The target is an anti-anti-sigma regulatory factor from Micromonosporaceae, and the binder is an antibody Fv, numbered sequentially along each chain. Every structure and outcome here comes from computer prediction, and none has been measured.

Target: MPQTSDRQPSLVDIERGDDGTLVVVPHGTVGAEHAGPLRRILVQAFRRERPSLVILDLADVAAVDPINLGTLIAAGEIAADQRVPIYYDNPPPILAGQLAAAGIPHQHVRTTDS

Starting design: VH: EVQLVESGGGLVQPGGSLRLSCAASGFTFKYLEIHWVRQAPGKGLEWVGWISPRSGRTDYADSVKGRFTISADTSKNTAYLQMNSLRAEDTAVYYCARESLYFDYWGQGTLVTVSS VL: DIQMTQSPSSLSASVGDRVTITCRASQDINDNLAWYQQKPGKAPKLLIYSADTLESGVPSRFSGSGSGTDFTLTISSLQPEDFATYYCQQGYKYPWTFGQGTKVEIK

Co-folded model of the target and the binder:
Amino acid sequence: MPQTSDRQPSLVDIERGDDGTLVVVPHGTVGAEHAGPLRRILVQAFRRERPSLVILDLADVAAVDPINLGTLIAAGEIAADQRVPIYYDNPPPILAGQLAAAGIPHQHVRTTDS
Amino acid sequence: EVQLVESGGGLVQPGGSLRLSCAASGFTFKYLEIHWVRQAPGKGLEWVGWISPRSGRTDYADSVKGRFTISADTSKNTAYLQMNSLRAEDTAVYYCARESLYFDYWGQGTLVTVSS
Amino acid sequence: DIQMTQSPSSLSASVGDRVTITCRASQDINDNLAWYQQKPGKAPKLLIYSADTLESGVPSRFSGSGSGTDFTLTISSLQPEDFATYYCQQGYKYPWTFGQGTKVEIK
């Protein structure tokens, strides 16, 4: 564990499965420095990769600024257009409320810790 | 190609135990919830319970709570249904299904018969 | 628990008929409704999710509509392979629950 934490951790990590599953993991307080990487990952995924499942793993997210919240919401809209299932996993309570207020269906939000 | 294959069904006496397996392939197993759904002969579908393979969290229908346990082994891409204290009303075909918002893939089912 | 009530329990129809099956939820489930088709001896097959979205590979004669508590599955022109039992299922809140099924039979 210490050796992986000693590398320069990305602002946004990715995991890909052989079946086309994409897991996107933003870290910390998601602000200006995350906006470019997060948007590029998601746009490239939907434009080029055509994933079979997208998981936005929000367990390590403390807070999200309005620009990045817009990116997370837009990912849901694009996923619906492409008929790709998408999940918002383990958002902290404030972010869960923001996603709900923005119209993200509650079935797309998963809480594995509660 | 997504595939779910149930196994372990058979004839068991009331009060007995049986363990079903649901072998999954063709998807990233740990990220999708696996459900058990049963169907008594000539009857409708009844949800039994689910597991998140990543977290190990489970939930169960009231009719089986305390008697059935769902588990998963992510290294084998397999979910299990441990059935204890079986009753005649547990007689059914048992399906596993993956949840990708809804049950988009199902196994072919395994029959459990609970009879004296 | 959210109860799902299908109507009718069974129906007889001829090839080419328009068939309508309804499903009512005991509380508002928004669009969190799926429809499944099941033939004897086979596992259920997902037809429609999110109330109105066809699953890949499902013929366009199938359609779904509704939101809130009242939902409809329509088969615009019944084909021989469509004689089956149809189930609705809510995916709004655990425990997930199914309607009792609607058997579509040859007249």

Heavy CDR-H1 lies across target Glu15, Asp19, Thr21, Val23, Leu53 and Ile55. CDR-H2 reaches target Asp57, Asp89 and the C-terminal tail, while CDR-H3 rests on target Pro85, Tyr87, Gln107 and His108. The light chain touches target Arg83, His106 and Gln107. Each round modifies the best design so far, called the parent.

## Round 1: heavy position 30

Heavy Lys30Ile replaces a CDR-H1 lysine that forms a salt bridge with target Glu15. Computed binding goes down sharply, and the variant has no reliable pose. Isoleucine cannot pair with a carboxylate, so the lost charge is the likely cause. The starting design remains the parent.

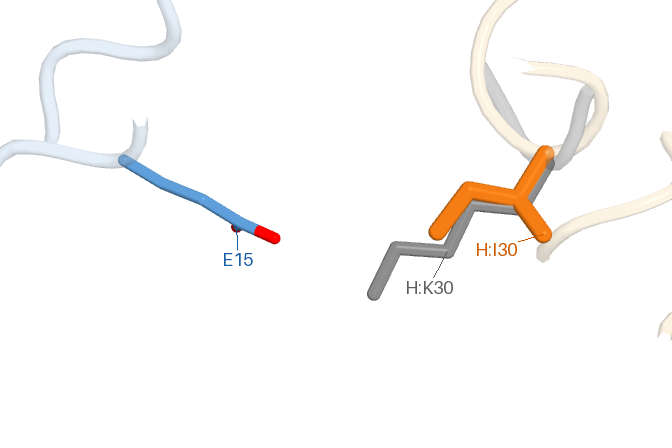
Heavy Lys30Ile beside target Glu15, with the old side chain gray, the new one orange and target residues blue. Here and below, any dashes link polar atoms that lie close in one sampled model; some don't hold up in repeat predictions, and the text doesn't count them.

## Round 2: heavy position 28

Heavy Thr28Leu alters a CDR-H1 residue that packs on target Thr21 and hydrogen-bonds to target Asp19, in part through its backbone. The variant is predicted to bind far better and becomes the parent.

Leu28 lies against target Glu15, Arg16 and Gly17, where a larger nonpolar group probably covers the strand more fully. Target Asp19 gains heavy Val2 and a salt bridge with heavy Arg98, and heavy Glu99 now hydrogen-bonds to target Tyr87. Heavy Tyr31 loses its hydrogen bond to target Glu15, and heavy Tyr102 leaves target Gln107. Some of the benefit may come from this wider resettling.

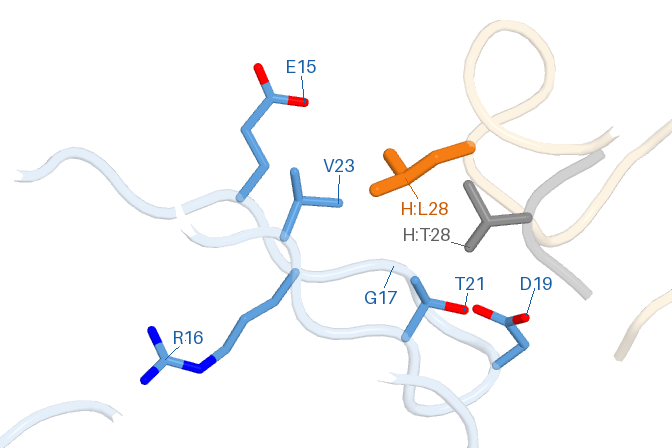
Heavy Thr28Leu with target Glu15, Arg16, Gly17, Asp19 and Thr21.

## Round 3: heavy positions 28 and 99

Heavy Leu28Thr + Glu99Asn changes both the leucine on target residues 15–17 and the CDR-H3 glutamate bonded to target Tyr87. Computed binding falls steeply, leaving no dependable pose. Undoing round 2 could explain much of this, so the cost of Asn99 is uncertain. Neither change is kept.

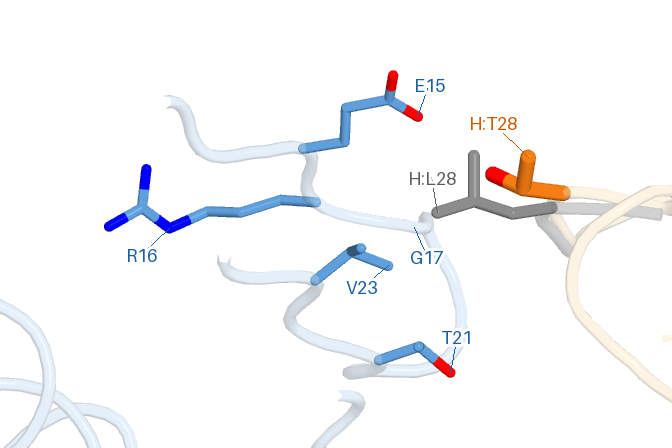
Heavy Leu28Thr, laid onto the parent's pose, near target Glu15, Arg16 and Gly17.

## Round 4: heavy position 101

In CDR-H3, heavy Leu101Asn replaces a residue that packs on target Pro85, Tyr87 and His108 and makes a backbone hydrogen bond to Tyr87. The variant is predicted to bind much worse and cannot be placed with confidence. Asparagine is similar in size but polar, which suggests these rings need a hydrophobic partner. Leu101 stays.

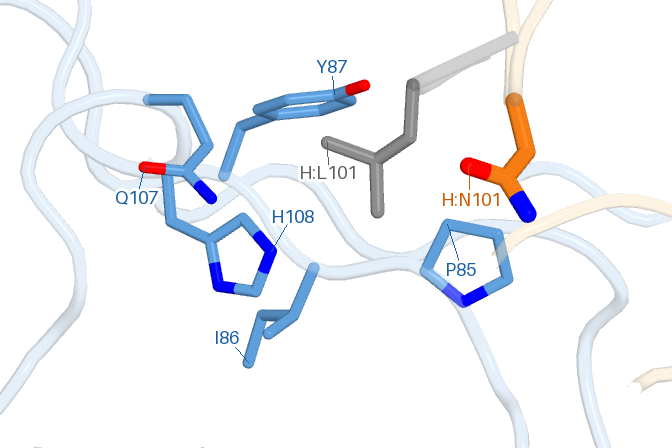
Heavy Leu101Asn among target Pro85, Tyr87 and His108.

## Round 5: heavy positions 28 and 101

Heavy Leu28Lys + Leu101Ile changes the leucine on target residues 15–17 and the one on target Pro85, Tyr87 and His108. Computed binding goes down a long way, and no trustworthy pose emerges. Lysine brings charge to a packing site, and isoleucine branches closer to the backbone than leucine. Either could be responsible, and both are dropped.

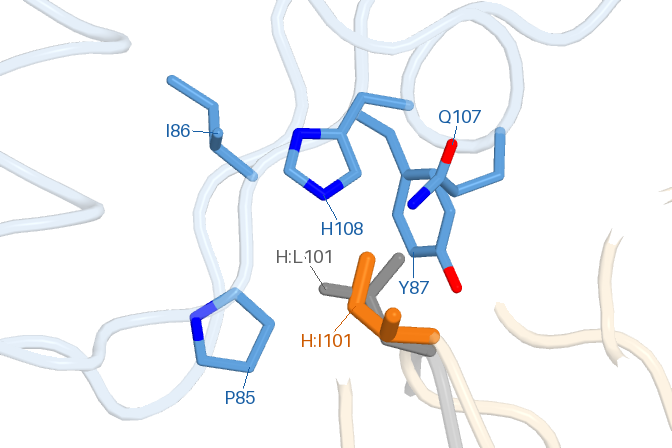
Heavy Leu101Ile with target Pro85, Tyr87 and His108.

## Round 6: heavy position 54

Heavy Arg54His replaces a CDR-H2 arginine that forms salt bridges with target Asp57 and Asp89, hydrogen-bonds to target Thr112 and sits near the like charge of target Arg110. This design is predicted to bind worse. Histidine only grazes target Asn90, Arg110 and Thr112. Shorter and mostly neutral, it apparently gives up more in salt bridges than it saves in repulsion, so Arg54 is retained.

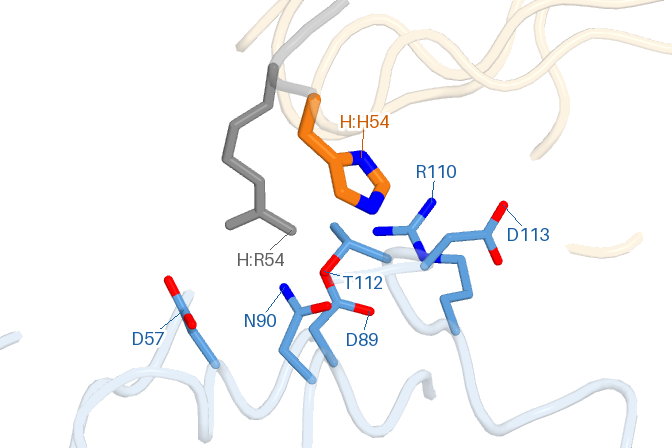
Heavy Arg54His near target Asp57, Asp89, Arg110 and Thr112.

## Round 7: heavy position 101

Heavy Leu101Phe puts an aromatic ring where leucine meets target Pro85, Tyr87 and His108. Computed binding goes down, and the parent stands.

Phenylalanine keeps those contacts and the backbone bond, and adds target Ile86. Heavy Tyr31 regains its bond to target Glu15, but heavy Val2 leaves target Asp19 and light Asn32 loses its bond to target Gln107. The ring seems to suit the site chemically while its bulk disturbs the fit elsewhere.

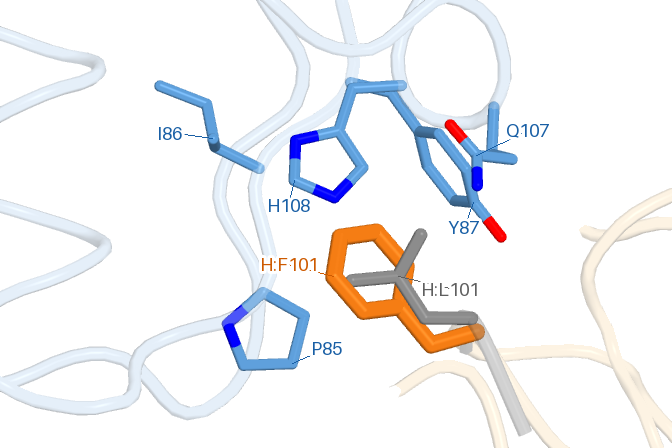
Heavy Leu101Phe against target Pro85, Ile86, Tyr87 and His108.

## Round 8: heavy position 55

Heavy Ser55Thr adds a methyl group to a CDR-H2 serine that packs on target Thr112 and hydrogen-bonds to its backbone. The prediction is for worse binding. Threonine still packs there but loses the bond, perhaps because the methyl turns the hydroxyl away. Ser55 stays.

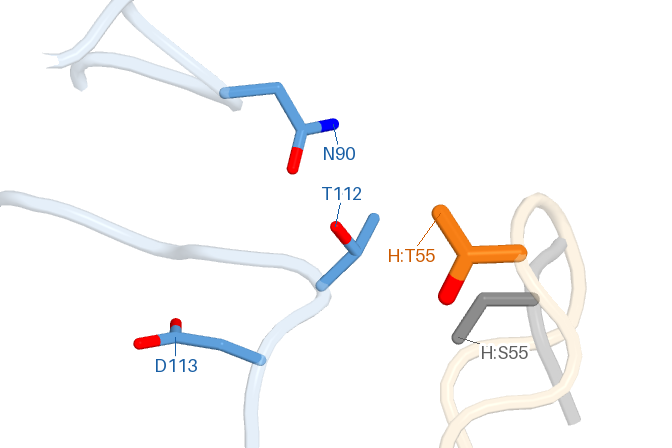
Heavy Ser55Thr beside target Thr112 and Asp113.

## Round 9: heavy position 101

Heavy Leu101Ser shrinks the side chain resting on target Pro85, Tyr87 and His108. Computed binding drops heavily, with no credible pose, and the change is discarded. Serine could in principle make the same backbone bond, so the missing nonpolar packing is the likelier problem, as with asparagine.

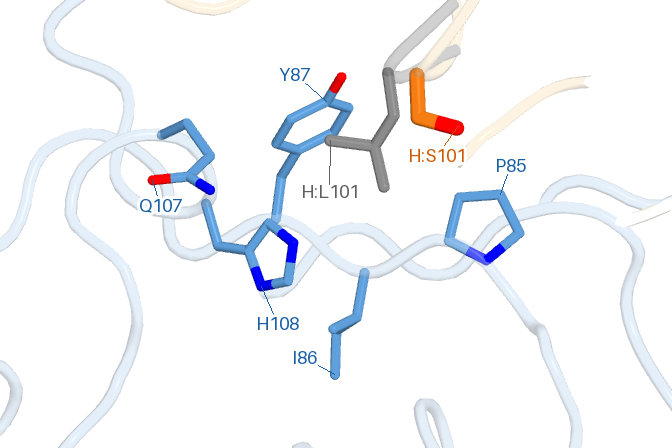
Heavy Leu101Ser among target Pro85, Tyr87 and His108.

## Round 10: heavy position 100

Heavy Ser100Gln lengthens a CDR-H3 residue that only brushes target Ser52, Leu53, Pro85 and Tyr87. The variant is predicted to bind far worse, and its placement is unreliable. Faint contacts need not mean spare room, and a long polar side chain may not fit this largely nonpolar spot. The parent is unchanged.

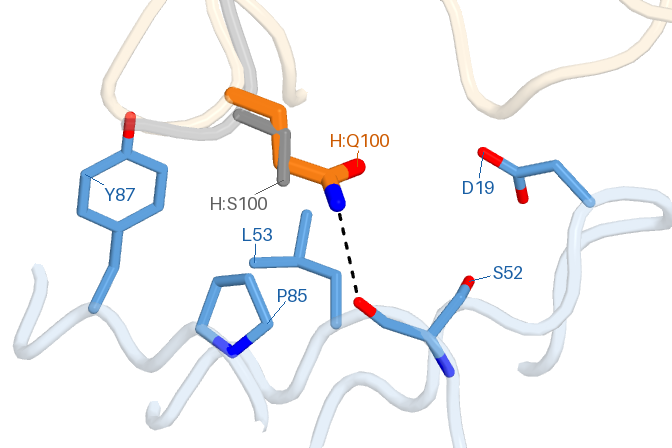
Heavy Ser100Gln near target Ser52, Leu53, Pro85 and Tyr87.

## Round 11: heavy position 52

Heavy Ser52Leu enlarges a CDR-H2 residue that packs on target Thr112. Computed binding goes down by a wide margin, so the serine stays.

Leucine packs on target Arg110 instead. Heavy Glu99 loses its bond to target Tyr87, although heavy Tyr31 bonds to target Glu15 and heavy Arg54 is no longer close to Arg110. Crowding is possible, but these mixed shifts do not explain so large a loss.

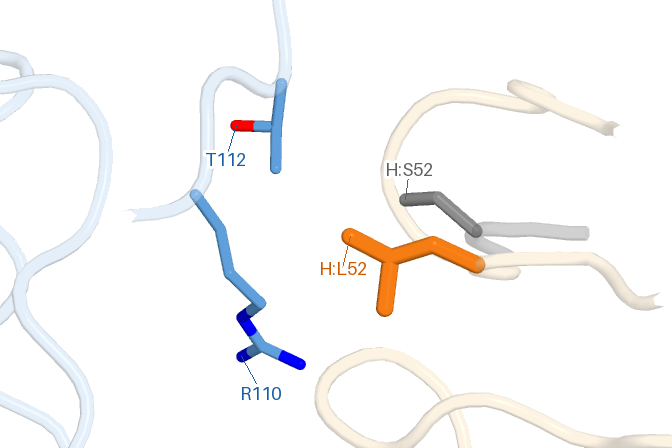
Heavy Ser52Leu with target Arg110 and Thr112.

## Round 12: heavy position 28

Heavy Leu28Arg places a positive charge where leucine packs on target Glu15, Arg16 and Gly17. It is predicted to bind much worse, without a convincing pose, and is dropped. Despite the nearby glutamate, this site appears to prefer nonpolar packing, consistent with leucine's advantage over threonine.

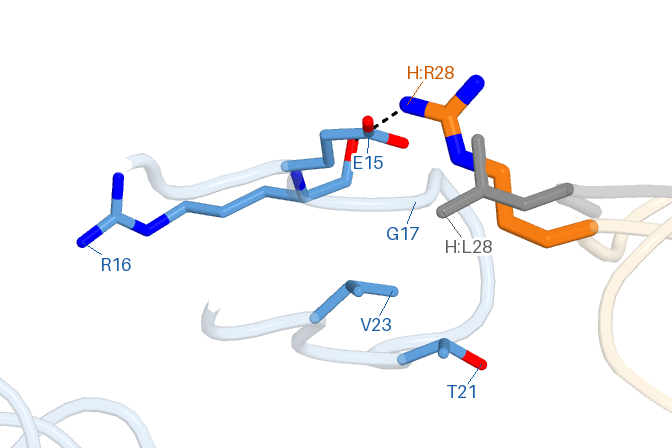
Heavy Leu28Arg beside target Glu15, Arg16 and Gly17.

## Round 13: heavy position 27 and light position 50

Heavy Phe27Tyr + light Ser50Leu alters a CDR-H1 ring packed on target Asp19 and a CDR-L2 serine in faint contact with target Arg83. Computed binding goes down, and neither change is kept. Tyr27 still packs on Asp19, Leu50 finds no stable partner, and heavy Tyr31 bonds to target Glu15. The contacts give no clear reason for the decline.

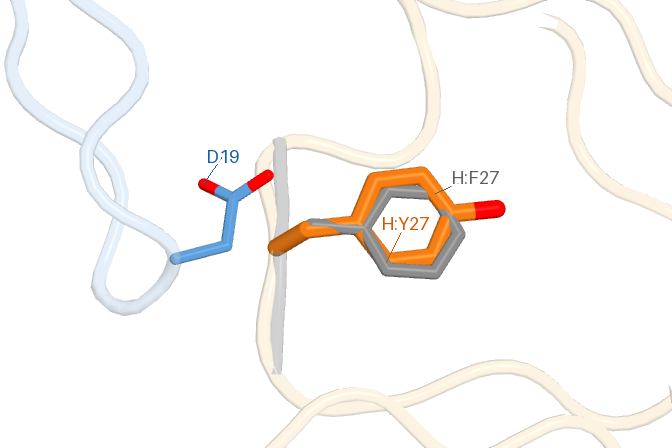
Heavy Phe27Tyr against target Asp19.

## Round 14: heavy positions 31 and 100

Heavy Tyr31Arg + Ser100Ala changes a CDR-H1 tyrosine that packs on target Val23 and Ile55, with a backbone bond to target Arg110, and the serine that skims target Ser52, Leu53, Pro85 and Tyr87. The pair is predicted to bind better and becomes the parent.

Arg31 keeps the tyrosine's contacts and adds salt bridges to target Glu15 and Asp57, while Ala100 packs on target Leu53. Heavy Ser55 gains packing on target Asp113, and light Asn32 on target Gln107. Heavy Leu28 leaves Glu15, and heavy Arg54 loses both its bridge to Asp89 and its closeness to Arg110. Arginine's hydrocarbon stem and charged tip plausibly suit a nonpolar patch edged by acids, and alanine suits a tight nonpolar spot, but their contributions cannot be separated.

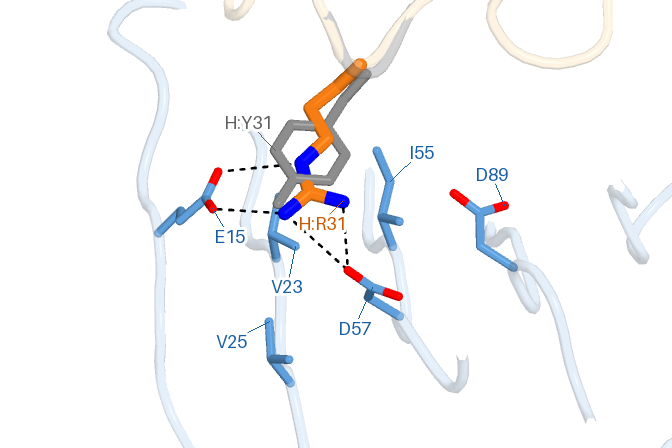
Heavy Tyr31Arg with target Glu15, Val23, Ile55 and Asp57.

## Round 15: light position 49

Light Tyr49Arg replaces a framework residue that hydrogen-bonds to the backbone of target Arg83. Computed binding goes up, and the change is carried forward. Arginine keeps that bond and also packs on target Pro85. Its flexible chain probably lets it do both, and because its partner is the backbone, the like charge of Arg83 may matter little.

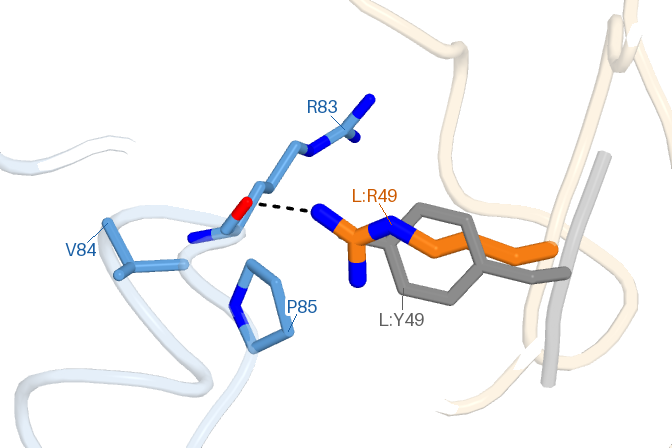
Light Tyr49Arg beside target Arg83, Val84 and Pro85.

## The resulting design

The best design carries heavy Thr28Leu + Tyr31Arg + Ser100Ala and light Tyr49Arg. It is predicted to bind far better than the start, with a confidently modelled interface.

Final design: VH: EVQLVESGGGLVQPGGSLRLSCAASGFLFKRLEIHWVRQAPGKGLEWVGWISPRSGRTDYADSVKGRFTISADTSKNTAYLQMNSLRAEDTAVYYCAREALYFDYWGQGTLVTVSS VL: DIQMTQSPSSLSASVGDRVTITCRASQDINDNLAWYQQKPGKAPKLLIRSADTLESGVPSRFSGSGSGTDFTLTISSLQPEDFATYYCQQGYKYPWTFGQGTKVEIK

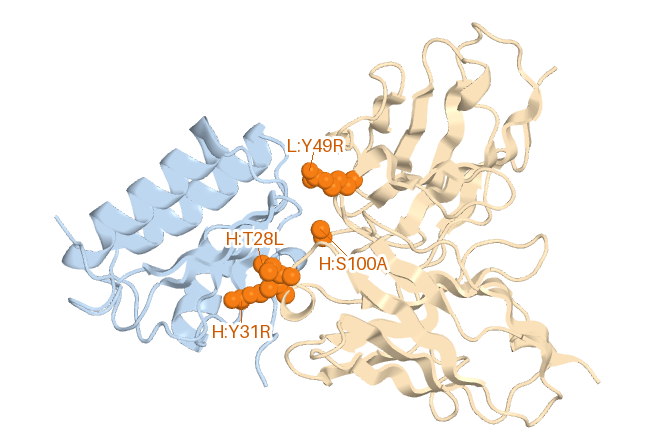
The final complex, with the target pale blue, the binder pale orange and side chains that differ from the start as orange spheres.

## What the target asks for

The predictions favor leucine at two packing sites: heavy 28 on target Arg16 and Gly17, and heavy 101 on target Pro85, Tyr87 and His108. Threonine or arginine at 28 and polar residues at 101 cost heavily, while phenylalanine at 101 costs less.

They also favor long, positive side chains facing the target's acids. In the final model, heavy Arg31 pairs with Glu15 and Asp57, heavy Arg54 with Asp57, and heavy Arg98 with Asp19. Heavy Lys30 is worth keeping, although its salt bridge is absent from that model. At light 49, arginine is preferred to tyrosine for reaching the target Arg83 backbone and Pro85.

Small residues fare best at heavy 52 and 55, beside the target's tail, and at heavy 100, beside target Leu53. Avoid enlarging them, since each larger replacement tried lowers computed binding.